Client: My target is a DUF3240 domain-containing protein, or possibly one domain of it: MAMHVVLIVEVEGLKSKEAFEKHLKKEGFMPILDEEFAYEGDTSTHLFSTRAFILEVTEKGLKKSGFNACKIMFQVGENPMEAYLYNLEKDIFEEVKL

My starting nanobody is: EVQLVESGGGVVQPGGSLRLSCAASGFTFRYYELSWVRQAPGKGPEWVSSISGLDGGTLYADSVKGRFTISRDNSKNTLYLQMNSLRPEDTALYYCARDVDYDEDGGFSGYIDHSSQGTLVTVSS

Computed backbone of the complex, before any changes:
Amino acid sequence: MAMHVVLIVEVEGLKSKEAFEKHLKKEGFMPILDEEFAYEGDTSTHLFSTRAFILEVTEKGLKKSGFNACKIMFQVGENPMEAYLYNLEKDIFEEVKL
Amino acid sequence: EVQLVESGGGVVQPGGSLRLSCAASGFTFRYYELSWVRQAPGKGPEWVSSISGLDGGTLYADSVKGRFTISRDNSKNTLYLQMNSLRPEDTALYYCARDVDYDEDGGFSGYIDHSSQGTLVTVSS
């Protein structure tokens, strides 16, 4: 059964919202109408694989645009909401507590 | 394009060792859990081991615990399986896979998103 994903992006210094959102749309994450930096999509795979995909897609989109800082939150189906902060020194999203 | 390419199989005597490698491309390796799966002649696939991308946590099927070690090198996008104390029952086609759905009892629930072609390991006197 497919699970619905809601992704909230808190970004600073994004140089091209268009480039970022083009990448997210390409990967199946559509902007939520009348909301900035909120996206939705569906997944047909398991939670941990979906998590990896969300992190990968978001990172690639941020890098296509350029950015200074980013924190994301997302919920996959009815699983608990998760949050990640991009660590620029390590070049990776790291889990943070909500 | 997601690709997984394995190597390192061969023929070895019981008690011997082999190290398998799996080179990955086309995806952000460090975010994904990766697994080794094997299929003995005439049998269904059997989950062997998995390693998490984020926290490096490892899991092993009971049949290989203490003898096999899974590892990854994120700087080389490479997954490894060190197989020690090999037994004839370890003879199988070994392949690496992404997004494998397994249960903690070592059962293979059937989902594989992407996998390699496989490398044959034969343990024989």

What is the site like?

Consultant: The target offers helical residues from F48 to K63, including acidic E56 and E59, flanked by loop residues T45 and H46 and strand residues Y84, Y86, D91, I92 and F93. Numbering is sequential along each chain, with no antibody scheme. All structures and effects here come from computational prediction rather than measurement. Each mutant is built on the best design so far, the reference, and compared with it.

Client: Does F27→Y/R30→H/L54→W/D101→S disrupt the binder's association with the target?

Consultant: Yes, predicted association is severely disrupted. In the reference, binder R30 forms a salt bridge with target E59, and binder L54 rests against target L55 and Y84. Binder F27 grazes target E56, and binder D101 meets target H46. The mutant has no reliable pose. Lost charge or excess bulk could be responsible, but the four mutations cannot be separated.

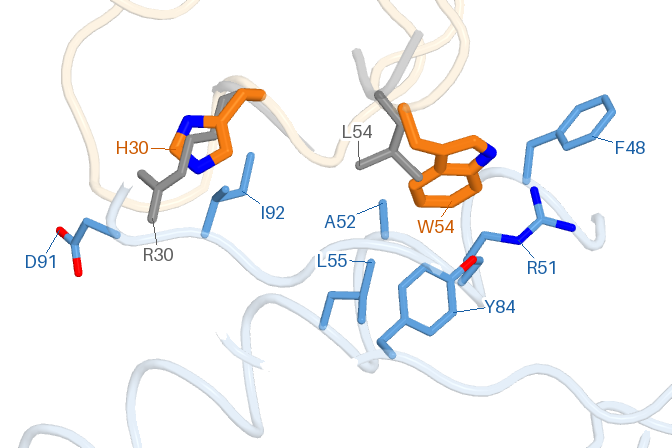
L54→W and R30→H near target L55, Y84, D91 and I92, with old side chains gray, new ones orange and target residues blue. The close-ups each come from a single predicted structure, whose polar contacts are dashed; the discussion ignores those that don't recur across predictions.

Client: Which better describes Y31→I/E33→V/D99→Q/Y111→E: a stronger binder than the reference, or a weaker one?

Consultant: A far weaker one, by prediction. Binder Y31 normally nestles among target A52, L55, E56, E59, I92 and F93, hydrogen bonding to E59 and the F93 backbone, which an isoleucine side chain cannot do. Binder E33, D99 and Y111 meet target F48, S49 and T45 respectively, so several contacts are at stake together, and no dependable pose emerges.

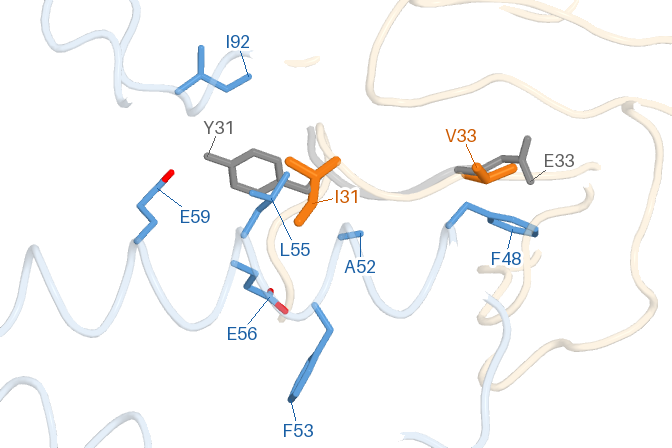
Y31→I and E33→V, laid onto the reference pose, near target F48, L55, E59 and I92.

Client: Would Y32→K bind more weakly than the reference, or more strongly?

Consultant: Much more weakly, the prediction says. Binder Y32 lies against target A52 and E56 and hydrogen bonds to E56, whereas the mutant cannot be placed with confidence. Lysine might seem a natural partner for glutamate, but charge apparently cannot replace a flat ring carrying a hydroxyl.

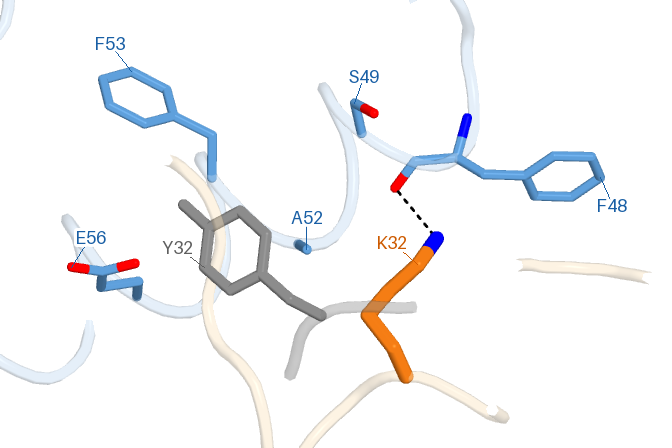
Y32→K beside target A52, F53 and E56.

Client: In your view, is S52→R a gain or a loss for binding?

Consultant: A predicted gain, and it becomes the reference. Binder S52 has no lasting contact, while arginine reaches target F48. Its long chain and flat guanidinium group can lie against an aromatic ring, which plausibly explains the benefit.

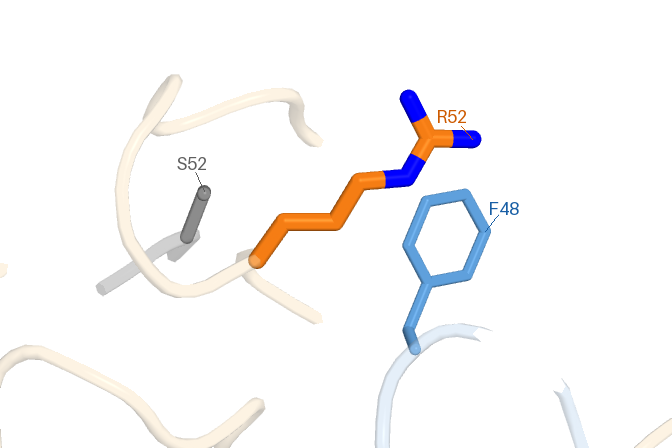
S52→R beside target F48.

Client: Characterise the effect of Y31→F on binding.

Consultant: Very unfavourable: predicted binding suffers greatly, and the pose becomes uncertain. Phenylalanine keeps the ring and removes only the hydroxyl. That suggests binder Y31's hydrogen bonds to target E59 and the F93 backbone are central to anchoring it.

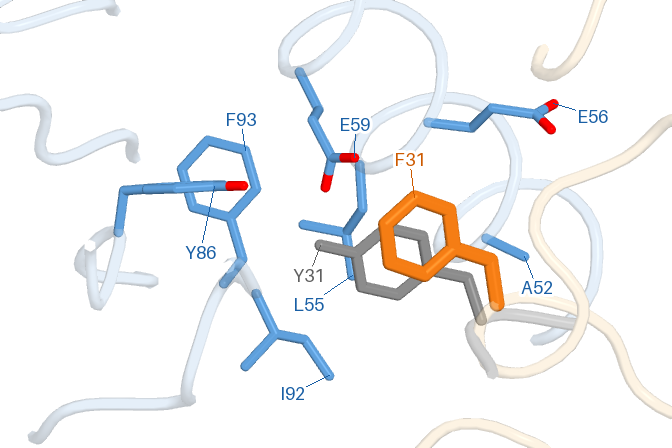
Y31→F, laid onto the reference pose, among target L55, E59, I92 and F93.

Client: Frankly, is L34→M/R52→S/G57→S/G110→E bad news for binding?

Consultant: Yes, modelled binding suffers. Returning binder position 52 to serine removes its contact with target F48, and the other three positions make no persistent contact before or after. The reversal is the likeliest cause, since arginine helps on its own, though indirect effects of the others remain possible.

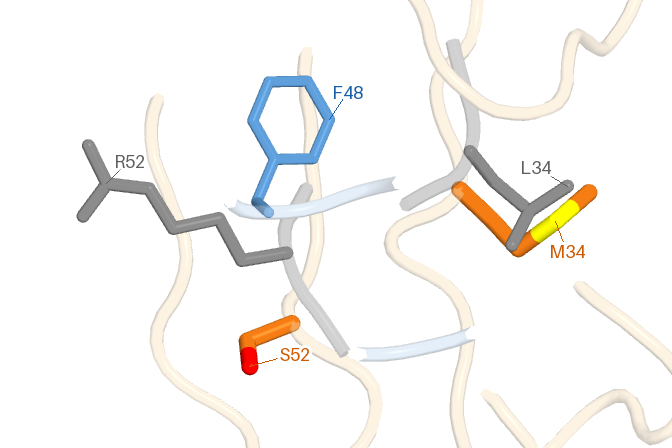
R52→S and L34→M, shown with target F48.

Client: Does R30→K disrupt association?

Consultant: No, predicted association is promoted, and this mutant is the new reference. Like arginine, binder K30 pairs with target E59, hydrogen bonds to the target's D91 backbone and leans on its I92. It also adds a salt bridge to D91. The shorter side chain seems to place its charge well between the two acids, despite the positive target K63 nearby.

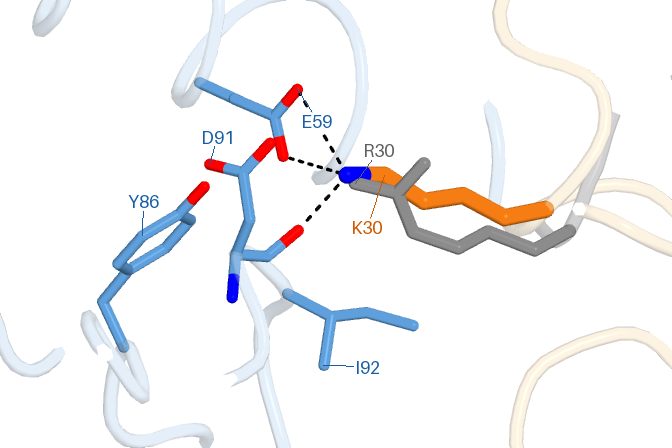
R30→K near target E59, Y86, D91 and I92.

Client: Is F27→L/K30→R/L54→V/Y111→H better described as a stronger binder or a weaker one?

Consultant: A much weaker one, as computed. Binder R30 keeps target E59 but loses both bonds to target D91. The smaller V54 holds only target Y84, giving up L55 and I92. Binder H111 loses the tyrosine's contacts with target T45 and H46, and binder position 27 no longer brushes target E56. The losses probably add up.

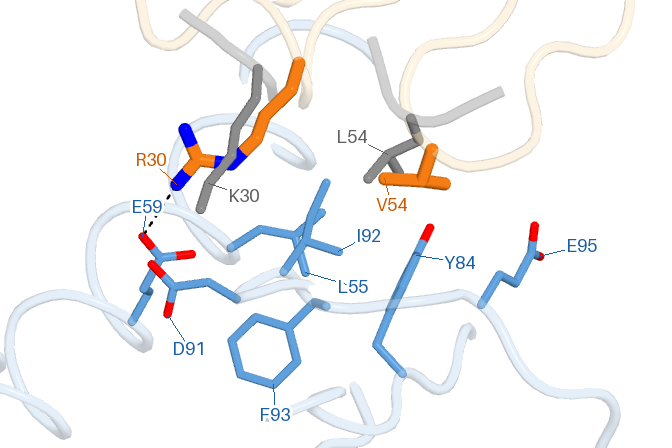
K30→R and L54→V near target L55, E59, Y84 and D91.

Client: Would Y32→L weaken binding or strengthen it?

Consultant: It is expected to weaken it sharply, with no trustworthy pose remaining. Leucine is hydrophobic, but lacks both the ring that covers target A52 and E56 and the hydroxyl that bonds to E56. Hydrophobicity alone appears insufficient here.

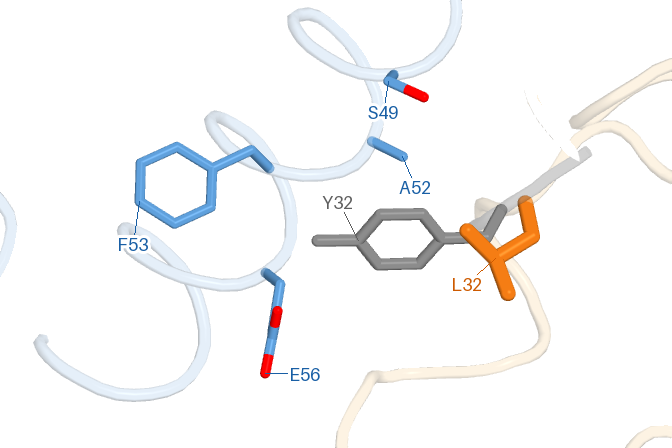
Y32→L beside target S49, A52, F53 and E56.

Client: And is Y32→I a gain or a loss?

Consultant: Seemingly a large loss in predicted binding, again without a settled pose. Isoleucine branches closer to the backbone than leucine, yet it too offers target E56 no side-chain hydrogen bond. These mutants cannot tell us whether the ring or the hydroxyl matters more, because each removes both.

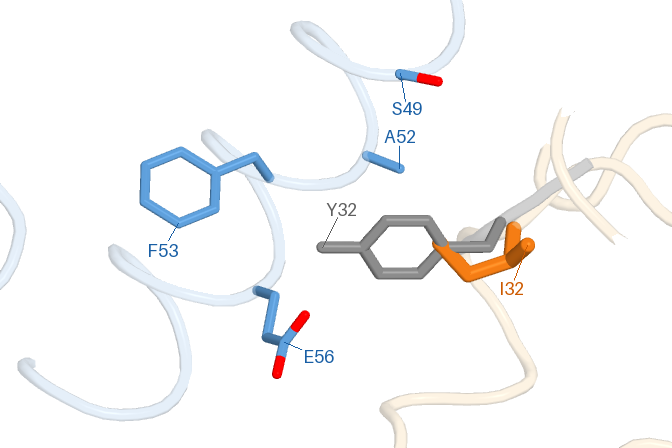
Y32→I beside target S49, A52, F53 and E56.

Client: Characterise the effect of K30→Y/E33→F/L34→M/D101→V.

Consultant: Unfavourable: computed binding declines. Binder Y30 still touches target I92, but trades two salt bridges for a hydrogen bond to target E59. Binder V101 only skims target H46, binder L54 slips off target L55, and binder M34 stays out of contact. Binder F33 meets target F48 more fully than glutamate does, but any benefit is apparently outweighed.

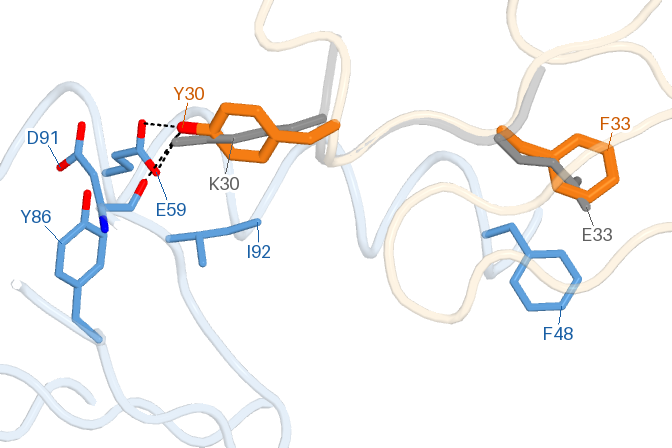
K30→Y and E33→F near target F48, E59, D91 and I92.

Client: Is D101→Y/G110→M/Y111→D/I112→G bad news for binding?

Consultant: No, good news: predicted binding rises, and all four mutations enter the reference. Where binder D101 touches only target H46, Y101 spreads over H46, F48 and S49 and hydrogen bonds to target T45 and S49. In exchange, binder position 111 lets go of T45 and H46, and binder D99 no longer presses against S49, though their hydrogen bond stays. Binder positions 110 and 112 have no stable contact either way. Y101 looks like the source of the gain, but no mutant isolates it.

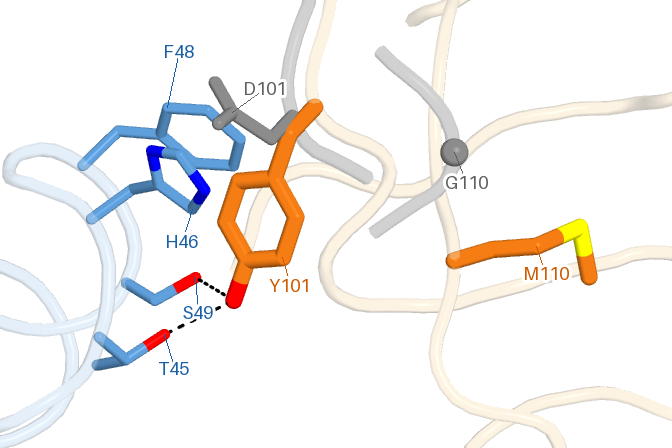
D101→Y and G110→M, shown with target T45, H46, F48 and S49.

Client: Does Y32→I/E33→D/L54→I/D99→L disrupt association?

Consultant: Yes, modelled association is badly disrupted, leaving no credible pose. Y32→I is very damaging alone in an earlier reference, so it may suffice here. The other mutations put contacts with target F48, the L55, Y84 and I92 patch, and S49 at risk, but their shares are unknown.

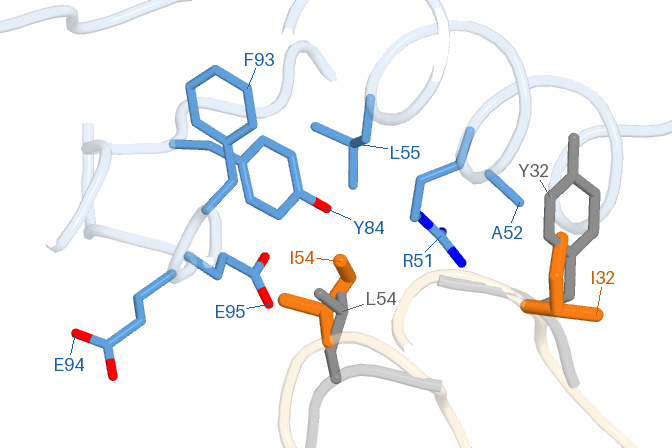
L54→I and Y32→I near target A52, L55, Y84 and F93.

Client: Which describes K30→S/E33→P/L54→I/D103→N, a stronger binder or a weaker one?

Consultant: A far weaker one, according to the prediction. Short, neutral S30 loses the salt bridges to target E59 and D91 and hardly reaches target I92. Binder I54 keeps target L55 but loses Y84 and I92, suggesting that leucine's shape matters. Binder P33 still meets target F48, and binder position 103 remains out of contact.

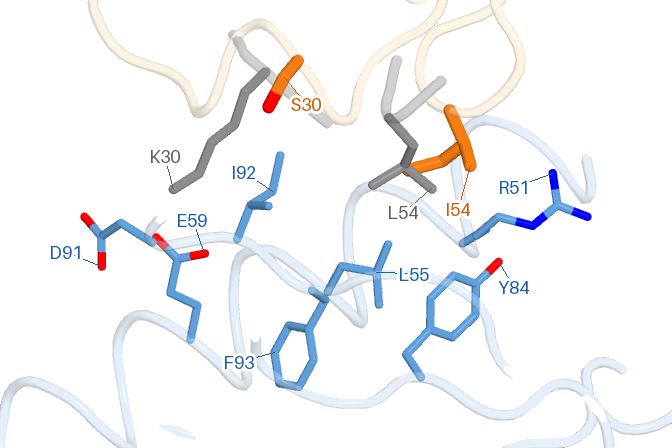
L54→I and K30→S near target L55, E59, Y84, D91 and I92.

Client: Would V100→P bind more weakly or more strongly?

Consultant: More weakly, the prediction suggests. Binder V100 only grazes target F48, while proline gains a backbone hydrogen bond to target H46, and binder D99 settles against target S49 again. However, binder Y101 loses its hydrogen bonds to target T45 and S49, along with its packing against S49. Proline's constrained backbone probably shifts its neighbour.

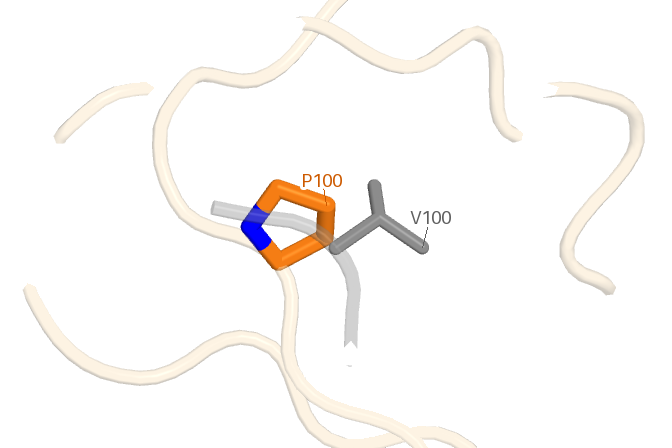
V100→P, with no target residue close enough to be drawn.

Client: Do you see T28→K as a gain or a loss?

Consultant: A predicted loss. Binder K28 keeps the backbone hydrogen bond to target E56 but loses threonine's side-chain one. It gains salt bridges to target E59 and D91 and a bond to the D91 backbone, while approaching positive target K63. Meanwhile, binder K30 loses its own E59 bridge and D91 backbone bond, and binder L54 leaves target L55. The two lysines appear to compete for the same partners.

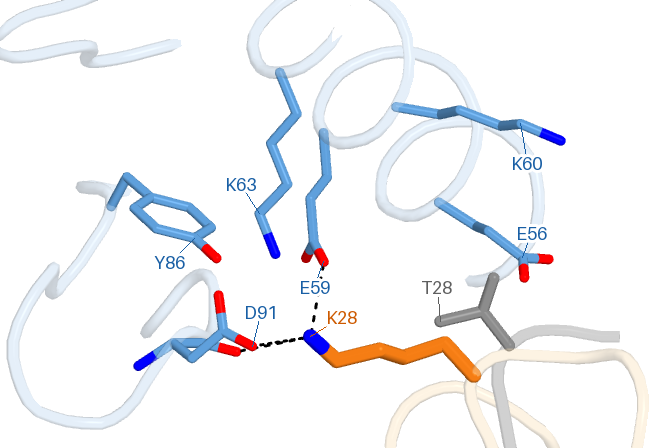
T28→K near target E56, E59, K63 and D91.

Client: Which design is best overall?

Consultant: The one carrying R30→K/S52→R/D101→Y/G110→M/Y111→D/I112→G, which has a confidently modelled interface and is predicted to bind far better than the start. Its sequence is: EVQLVESGGGVVQPGGSLRLSCAASGFTFKYYELSWVRQAPGKGPEWVSSIRGLDGGTLYADSVKGRFTISRDNSKNTLYLQMNSLRPEDTALYYCARDVYYDEDGGFSMDGDHSSQGTLVTVSS

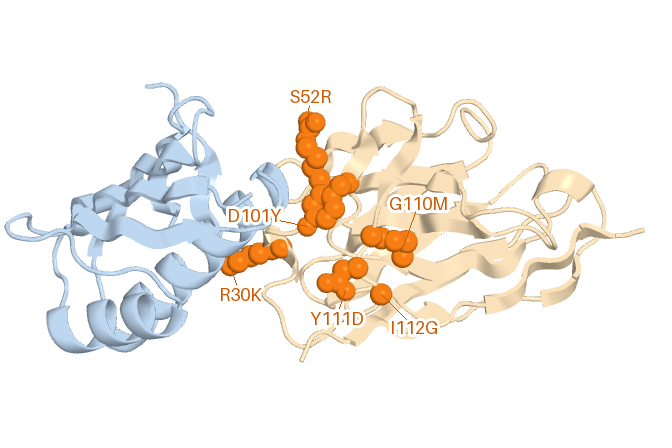
The whole final complex, with the target pale blue, the binder pale orange and side chains that differ from the start as orange spheres.

Client: So what does this target want from a binder?

Consultant: The predictions favour tyrosines at binder positions 31 and 32, their rings against the target helix and their hydroxyls available to target E59, the F93 backbone and E56. Beside them, they favour a small hydrogen-bonding T28 and a lysine at 30 spanning target E59 and D91. Binder L54 suits the hydrophobic patch of target L55, Y84 and I92, although its replacements all come with other mutations.

Around target T45 to S49, the preferred design has an aromatic, hydrogen-bonding Y101, supported by binder D99 and E33. Arginine is favoured over serine at binder position 52, though its contact with target F48 is not a steady feature of the final model.

The predictions argue against removing the binder's Y31 hydroxyl, putting aliphatic residues or lysine at 32, adding a competing lysine at 28, or placing proline at 100. A new contact seems worthwhile only when it outweighs those it displaces.